# Nanobody substitutions against a Priestia megaterium anti-anti-sigma factor

The target was an anti-anti-sigma factor from Priestia megaterium, or possibly one domain of it: MGKMTQESHDFLLQHVNKMAQEWLDSREIEENSVYTADASSEVTEYLREQNHYFTRTIVKVLKDGSFKNLSGWAKEIATKRACLGNPLYQSIRHFKTFRSIFLNKVEAFVGLHQSSITQQDIILWNRTLNEAFDRMIELFTMYYGQVAEAQVYAQKMLISELSTPVISISDKVGVLPIIGQIDDYKSNDFVEKLWCRQKTLNCLA

The starting nanobody (VHH), numbered sequentially along its chain, was: QVQLQESGGGLVQAGGSLRLSCAASGNTIADYSMGWYRQAPGKEREFVAAIDRSNDLYYADSVKGRFTISRDNAKNTVYLQMNSLKPEDTAVYYCASLSRRYWGQGTQVTVSS

Co-folded model of the target and the binder:
């Protein structure tokens, strides 16, 4: 029972490079996208490395059944995509494409070992892997949303500061404390939102 | 929904060649991972060769270098070219999807010494 799970794990790891290349080859030329097919070799290798790490993380769930190690990748990658302004739907589309590529390799493994693999193995693997993909997508969208909210909030505060009426300049001391008294500004959230803008300037040279 | 029909089996002398065909009807074969399996009398059915949806090719060690799987999407057909045939290749050959869902009826290949 657990023997075929270990062998499926090993098979998928042996195909990490091929699955990543198939995913990269599925890209199309797109404006304003880190995923564009005409991306530089540096960006493409960055994507490949991210995909390799993602794949190894998902395959590990198959072996140990644990979803606890998914959040690190999701947080890091979603933050970078959001800071770069890369639309969320593009990332979701690529999760869907890669899930299909990944599950096609599972199907190939099942075909290669037909007599050794039970129907229960197939059901368990399919459920576990789809749950892992679903969990990763959930985490990605959660972290992406947190960064996107922080960016909107920072922009709203900048616009509010620029829109301060001239006639209230003599009361500027009161206005500045009022802006500082806006409930959201005294928290670490404001500093983190500014930090994200700073990192956006440095994300892709 | 998908129906598979093998052809091209027969009797051949050792060292000879045969080409098996698997014609699909219903859905297009390009949407499936497809393979060939064989079963000799008194033995379990075994994997021979496969082509997955990404066009990656897989072969059992016993046939590697002698057999070639391919497909023609325009003809909706999967092929197995069998060269340098040996008596131990004698079996009923089945075309199937790698999901195990669709199977052909099988075609007999007999290799005489």
């Amino acid at each position: 029972m657990g023997k075929m799970t270990q062998e499926s794990h090993d098979f998928l790891l042996q195909h990490v490079n091929k699955m990543a290349q198939e995913w990269l080859d599925s890209r199309e030329i797109e404006e304003n996208s880190v995923y564009t097919a005409d991306a530089s070799s540096e960006v493409t290798e960055y994507l490949r490395e991210q995909n390799h790490y993602f794949t190894r993380t998902i395959v590990k769930v198959l072996k140990d059944g644990s979803f606890k190690n998914l959040s690190g990748w999701a947080k890091e990658i979603a933050t970078k995509r959001a800071c770069l302004g890369n639309p969320l739907y593009q990332s979701i589309r690529h999760f869907k494409t890669f899930r299909s590529i990944f599950l096609n390799k599972v199907e190939a493994f099942v075909g290669l070992h037909q007599s050794s693999i039970t129907q229960q193995d197939i059901i368990l693997w399919n459920r576990t892997l789809n749950e892992a993909f679903d969990r990763m997508i959930e985490l990605f969208t959660m972290y992406y949303g947190q960064v996107a909210e922080a960016q909107v909030y920072a922009q709203k505060m900048l616009i509010s500061e620029l829109s301060t009426p001239v006639i209230s300049i003599s009361d500027k001391v009161g206005v500045l404390p009022i802006i500082g008294q806006i409930d959201d500004y005294k928290s670490n959230d404001f500093v983190e939102k500014l930090w994200c803008r700073q990192k956006t300037l440095n994300c892709l040279a | 929904q998908v129906q598979l029909q093998e052809s091209g089996g027969g009797l051949v002398q050792a060292g000879g060649s045969l080409r098996l065909s698997c014609a699909a009807s219903g859905n297009t074969i390009a949407d499936y991972s497809m393979g060939w399996y064989r079963q000799a009398p008194g033995k379990e059915r075994e994997f021979v060769a496969a082509i997955d949806r990404s066009n990656d090719l897989y072969y059992a060690d016993s046939v590697k270098g002698r057999f070639t799987i391919s497909r023609d999407n325009a003809k909706n057909t999967v092929y197995l070219q069998m060269n340098s045939l040996k008596p131990e290749d004698t079996a009923v050959y089945y075309c199937a999807s790698l999901s195990r869902r669709y199977w052909g009826q099988g075609t007999q290949v007999t290799v005489s010494s």

All structures and changes in binding described here came from computational predictions, and none was measured.

## Trial 1: Leu98Ser + Arg100Met

Leu98Ser + Arg100Met, both in the binder's CDR3, scored below the starting design. Leu98 had rested against target Ala108 and Gly111, helical residues small enough to leave room for a hydrophobic side chain, and serine only grazed that area. Arg100 had lain along target Gln114 and hydrogen-bonded to its backbone, whereas methionine found no lasting contact. Either loss could have contributed.

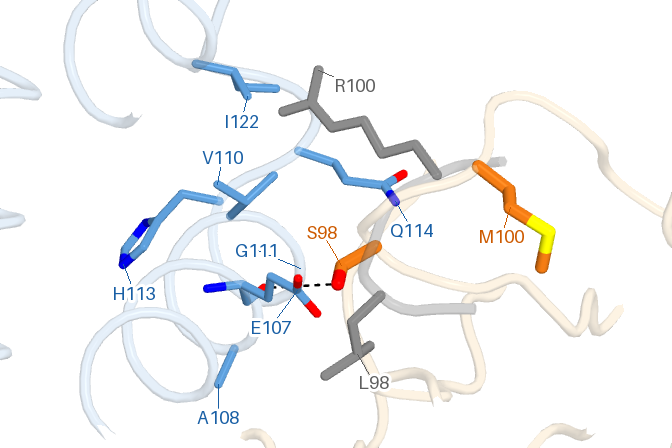
Leu98Ser + Arg100Met near target Glu107, Ala108, Gly111 and Gln114, with old side chains in gray, new ones in orange and target residues in blue. Each close-up shows one of several predicted models, with close polar atoms joined by dashes; some don't hold up in repeat predictions, and the text doesn't count them.

## Trial 2: Arg53Lys + Tyr58Ile

The CDR2 pair Arg53Lys + Tyr58Ile was predicted to bind far more weakly than the starting design. Arg53 had leaned on target Asn104 and hydrogen-bonded to it, while Tyr58 had covered the hydrophobic target residues Phe11 and Leu112. The variant could not be placed reliably, so its contacts were unknown. Lysine lacks arginine's flat guanidinium group, and isoleucine lacks tyrosine's reach, so both were plausible causes.

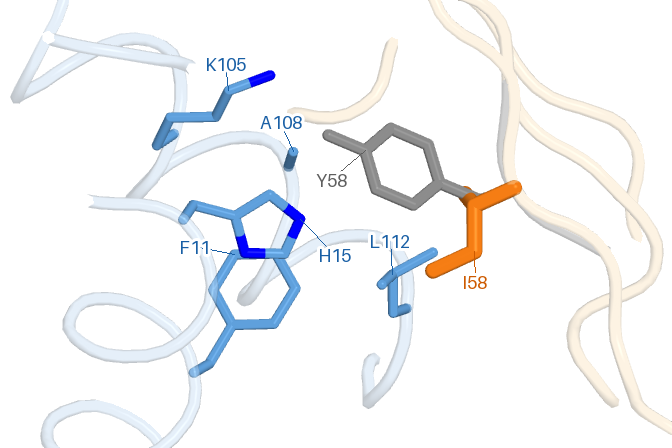
Tyr58Ile, overlaid on the earlier pose, near target Phe11, His15 and Leu112.

## Trial 3: Asp52Leu + Ser99Glu

Asp52Leu + Ser99Glu, in CDR2 and CDR3 respectively, underperformed badly in silico, and no dependable complex emerged. Asp52 had formed a salt bridge with target Lys105, which leucine cannot do. Ser99 had sat against target Glu107, so glutamate there would probably have brought negative charges together.

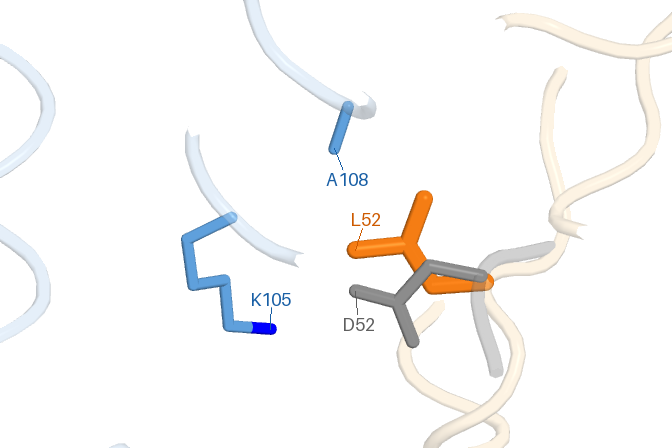
Asp52Leu beside target Lys105 and Ala108, superposed on the earlier pose.

## Trial 4: Tyr58Asn + Arg100Glu

By the model, Tyr58Asn + Arg100Glu was much less likely to bind than the starting design, and its position on the target was uncertain. Small, polar asparagine seemed a poor replacement for a ring against target Phe11 and Leu112. Glutamate reversed the charge at binder position 100 and could not donate arginine's hydrogen bond to the backbone of target Gln114.

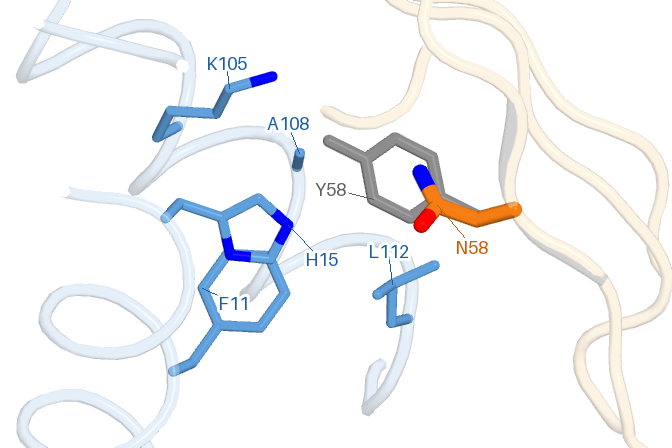
Tyr58Asn, set into the earlier pose, with target Phe11, His15 and Leu112.

## Trial 5: Asp52Ala + Leu98Tyr

Asp52Ala + Leu98Tyr scored far below the starting design, with no convincing binding arrangement. Alanine removed the carboxylate that had paired with target Lys105. Tyrosine put a large, rigid ring where leucine had fitted against target Ala108 and Gly111, and may have crowded the helix.

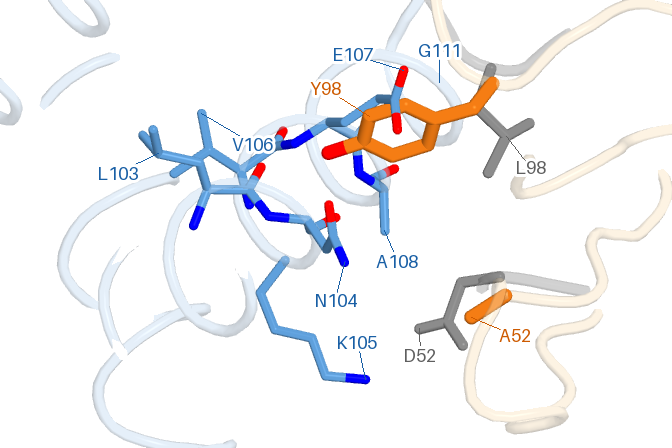
Asp52Ala + Leu98Tyr on the earlier pose, near target Lys105, Ala108 and Gly111.

## Trial 6: Arg53Tyr + Leu98Ile

With Arg53Tyr + Leu98Ile, predicted binding was much weaker than at the start, and the model settled on no clear complex. Tyrosine was unlikely to reproduce the geometry of arginine's hydrogen bond to target Asn104. Isoleucine is as hydrophobic as leucine but branches nearer the backbone, which might have spoiled the fit over target Ala108 and Gly111.

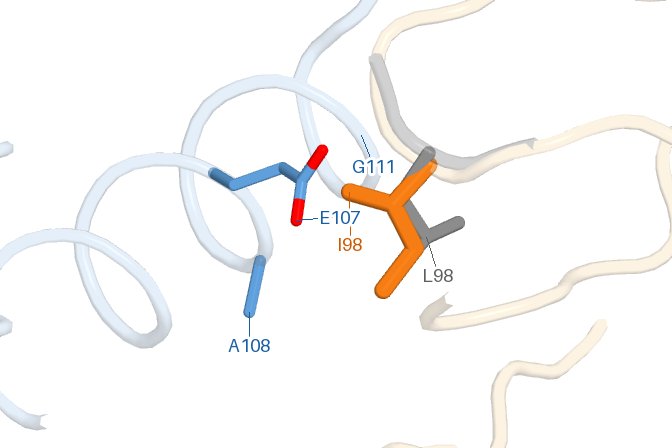
Leu98Ile, overlaid on the earlier pose, facing target Glu107, Ala108 and Gly111.

## Trial 7: Met34Ile + Arg101Gln

Met34Ile in CDR1 + Arg101Gln in CDR3 outperformed the starting design in silico and became the best design so far. Neither position touched the target consistently, before or after, although binder Leu98 extended its contact to target Glu107. Residue 34 usually points into a nanobody's core, so a subtle repositioning of the loops was conceivable, but the contacts did not really explain the gain. Both substitutions were carried forward.

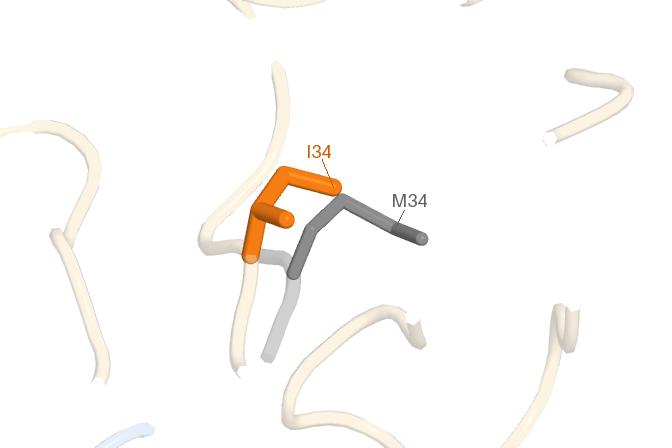
Met34Ile, with no target residue near enough to be drawn.

## Trial 8: Ala50Pro + Arg100Asn

Ala50Pro + Arg100Asn was less likely to bind, by the model, than the best design so far. In CDR2, proline reached target Leu112, where alanine had made no regular contact. Asn100 stayed against target Gln114 but lacked the hydrogen bonds that arginine had been making to the backbone of Val110 and Gln114.

Elsewhere, binder Ser33 and Tyr37 gained hydrogen bonds to target Glu107 and Gln114 respectively, and binder Asp52 met target Ala108. These additions did not improve the prediction. Proline may have strained the binder's backbone, though the cause remained unclear.

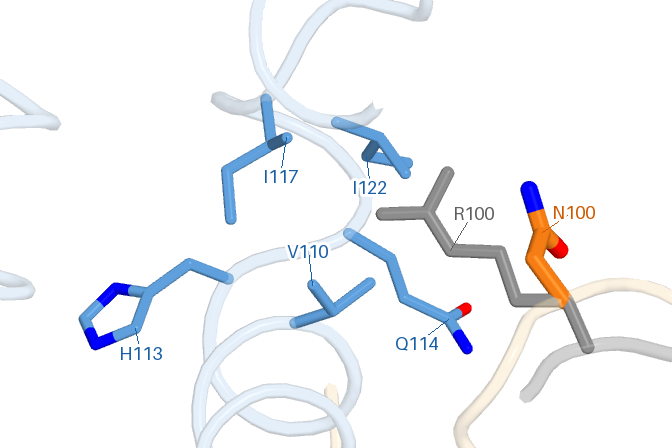
Arg100Asn near target Val110, His113 and Gln114.

## Trial 9: Asp52Leu + Arg100Asn

Asp52Leu + Arg100Asn scored well below the best design so far, a large drop, and could not be positioned with confidence. Leucine again removed the charged partner of target Lys105, and asparagine shortened the side chain that had reached the backbone of target Val110 and Gln114. The previous trial had retained a defined complex with Asn100, which pointed toward Asp52Leu as the larger problem without proving it.

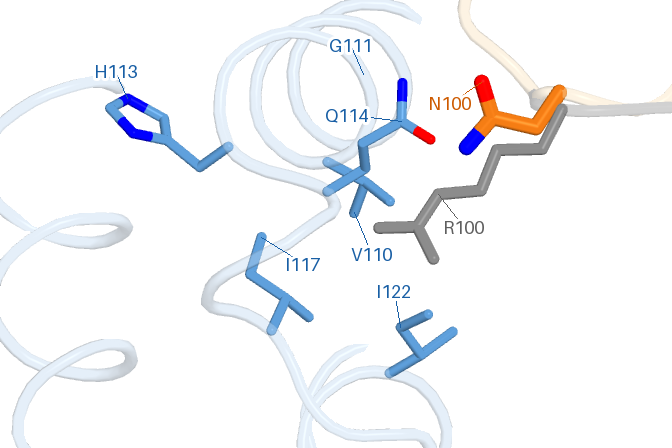
Arg100Asn among target Val110, Gly111, His113 and Gln114.

## Trial 10: Asp52Ser + Asp56Gly

Predicted binding for Asp52Ser + Asp56Gly was far weaker than for the best design so far, and no trustworthy complex was found. In CDR2, Asp52 had formed a salt bridge with target Lys105, and Asp56 had bridged both Lys18 and Lys105. Neither serine nor glycine carries a charge, so the likeliest explanation was the loss of the acidic patch facing those lysines.

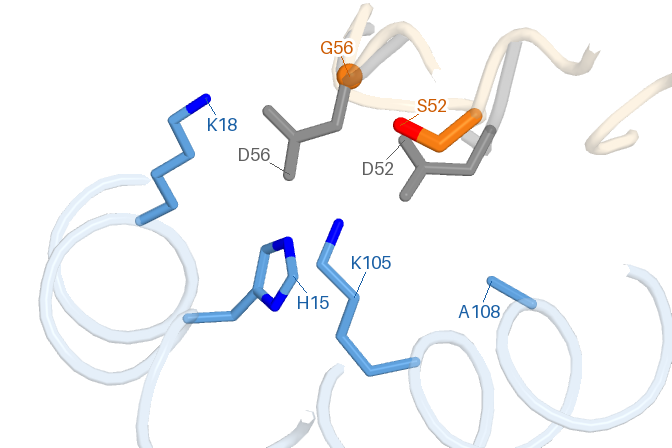
Asp52Ser + Asp56Gly, superposed on the earlier pose, near target Lys18 and Lys105.

## Trial 11: Ser54Tyr + Leu98Tyr

Ser54Tyr + Leu98Tyr heavily underperformed the best design so far in silico, leaving the binding arrangement unresolved. Ser54 in CDR2 had hydrogen-bonded to target Glu22, and Leu98 had nestled against target Glu107, Ala108 and Gly111. Both sites received a bulkier side chain. This second large drop with Tyr98 was consistent with limited room there, though Tyr54 may also have interfered.

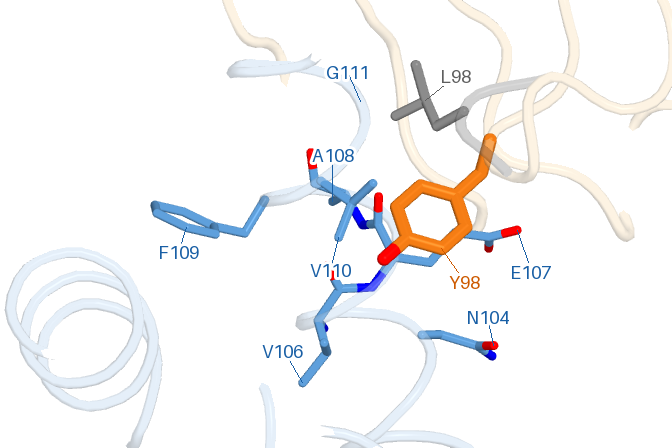
Leu98Tyr on the earlier pose, beside target Glu107, Ala108 and Gly111.

## Trial 12: Ser54Gly + Arg100Gly

Ser54Gly + Arg100Gly was predicted to bind more tightly than the best design so far, and both substitutions were carried forward. Gly54 only brushed target Glu22, where serine had made a hydrogen bond. Gly100 scarcely reached target Gln114 and gave up arginine's hydrogen bonds to the target backbone. Binder Tyr58 also lost a hydrogen bond to target Lys105, while framework Tyr37 gained one to target Gln114.

That new bond had also appeared in trial 8, so it was hardly a sufficient explanation. Glycine may have let one or both loops settle more comfortably. At least in this combination, the Ser54 and Arg100 side chains were dispensable.

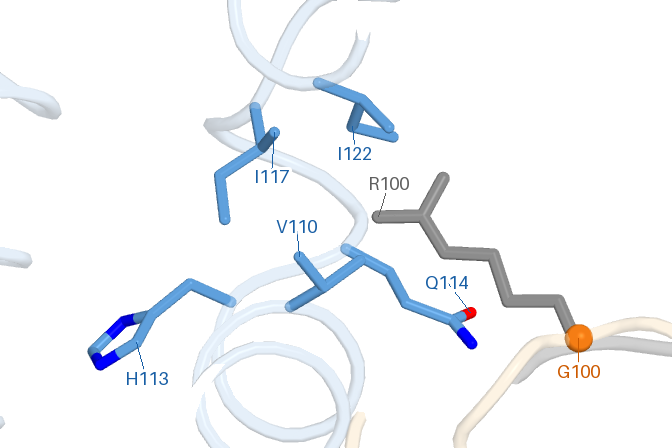
Arg100Gly near target Val110, His113 and Gln114.

## Trial 13: Ser33Asp + Arg53Ser

The model rated Ser33Asp + Arg53Ser far less likely to bind than the best design so far and offered no reliable placement. Ser33 in CDR1 had lain just within reach of target Glu107, which could have repelled an aspartate. Serine at binder position 53 was probably too short to preserve arginine's hydrogen bond and close fit with target Asn104.

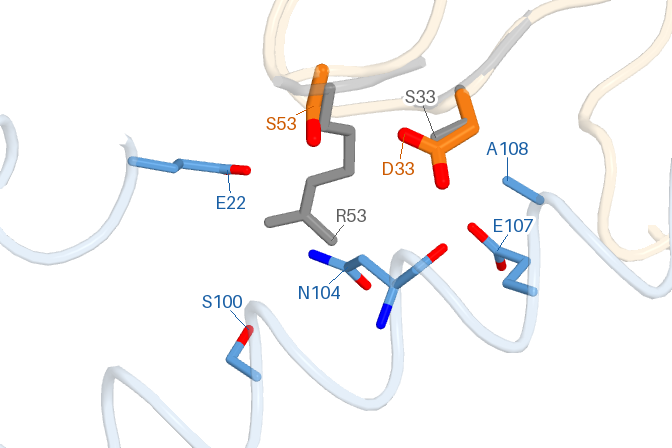
Ser33Asp + Arg53Ser, overlaid on the earlier pose, near target Glu22, Asn104 and Glu107.

## Trial 14: Tyr58Met + Ser99Leu

Tyr58Met + Ser99Leu scored far below the best design so far. Here the variant's contacts could be read. Met58 kept tyrosine's contacts with target Ala108 and Leu112 but lost Phe11, suggesting that a flexible chain covered this patch less well than a ring. Leu99 stayed against target Glu107 and added Val110, and binder Leu98 gained a backbone-to-backbone hydrogen bond with target Gly111. However, binder Asp52 came close to the like-charged target Glu22, a possible further penalty.

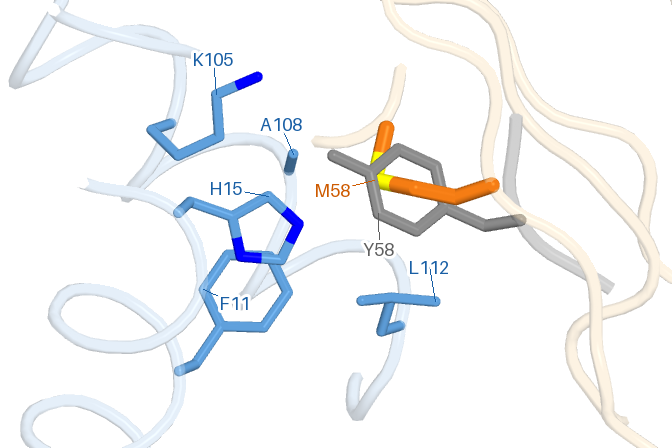
Tyr58Met with target Phe11, Ala108 and Leu112.

## Trial 15: Arg53Lys + Tyr58Arg

Arg53Lys + Tyr58Arg underperformed the best design so far by a wide margin in silico, with no well-defined complex. Lysine kept the charge at binder position 53 but may not have matched arginine's hold on target Asn104. Arg58 brought a positive charge to the hydrophobic patch of target Phe11, Ala108 and Leu112, near Lys105, which probably suited it poorly.

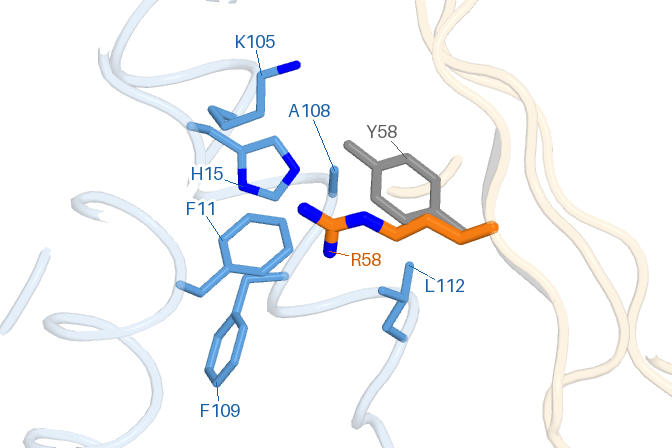
Tyr58Arg, set into the earlier pose, near target Phe11, Lys105 and Leu112.

## Trial 16: Tyr58Leu + Gly100Phe

Tyr58Leu + Gly100Phe was predicted to bind much more weakly than the best design so far, and its placement was uncertain. Leucine is hydrophobic but may have been too short to span target Phe11, Ala108 and Leu112. Phenylalanine added bulk near target Gln114 and removed glycine's backbone freedom, either of which could have disturbed CDR3.

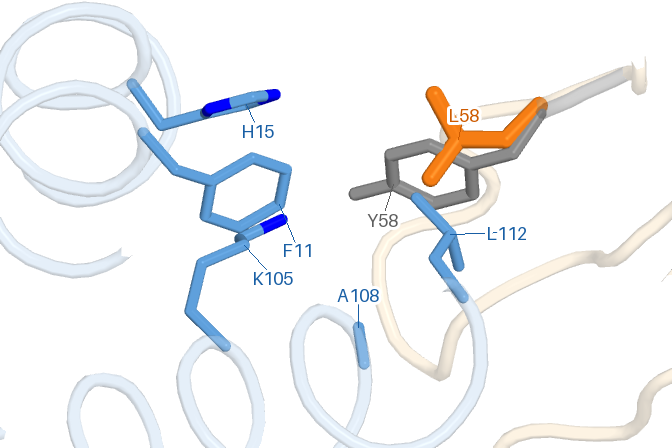
Tyr58Leu, superposed on the earlier pose, facing target Phe11, Ala108 and Leu112.

## The final design

The best design overall came from trial 12 and carried Met34Ile + Ser54Gly + Arg100Gly + Arg101Gln. It was predicted to bind far more tightly than the starting nanobody, although confidence in its modelled interface was only moderate.

Its sequence was: QVQLQESGGGLVQAGGSLRLSCAASGNTIADYSIGWYRQAPGKEREFVAAIDRGNDLYYADSVKGRFTISRDNAKNTVYLQMNSLKPEDTAVYYCASLSGQYWGQGTQVTVSS

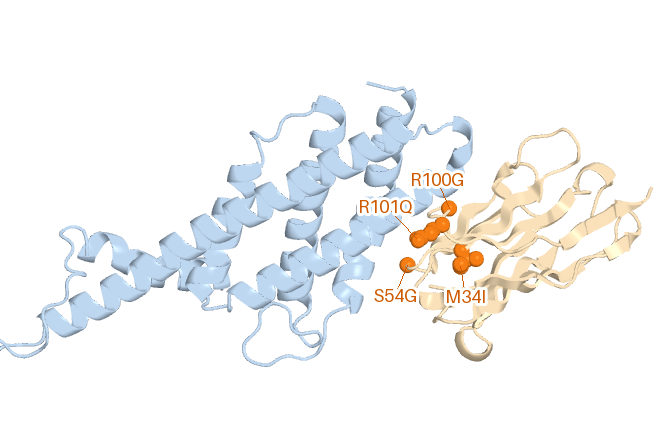
The whole final complex, with the target in pale blue, the binder in pale orange and side chains that differ from the start as orange spheres.

## What this target wants from a binder

Every trial changed two residues, so the preferences at single positions remained inferences. On this helical surface, the predictions favored acidic side chains at binder positions 52 and 56, facing target Lys105 and Lys18, and arginine at 53 against target Asn104. They favored tyrosine at binder position 58 over target Phe11, Ala108 and Leu112, and leucine at 98 against target Glu107, Ala108 and Gly111, with a small serine beside it at 99. The binder's framework also contributed, with Tyr37 hydrogen-bonded to target Gln114 and the Gly111 backbone, and Phe47 against target Leu112, but neither was varied.

The predictions disfavored every variant that replaced binder Asp52, Arg53, Tyr58 or Leu98, even conservatively, and those that placed an acid near target Glu107. Bulky rings at binder positions 54 and 100 also accompanied large drops. The modelled gains came from leaving the central contacts intact and changing their surroundings, with Ile34 and Gln101 together away from the target, and Gly54 and Gly100 together at the edges of the interface.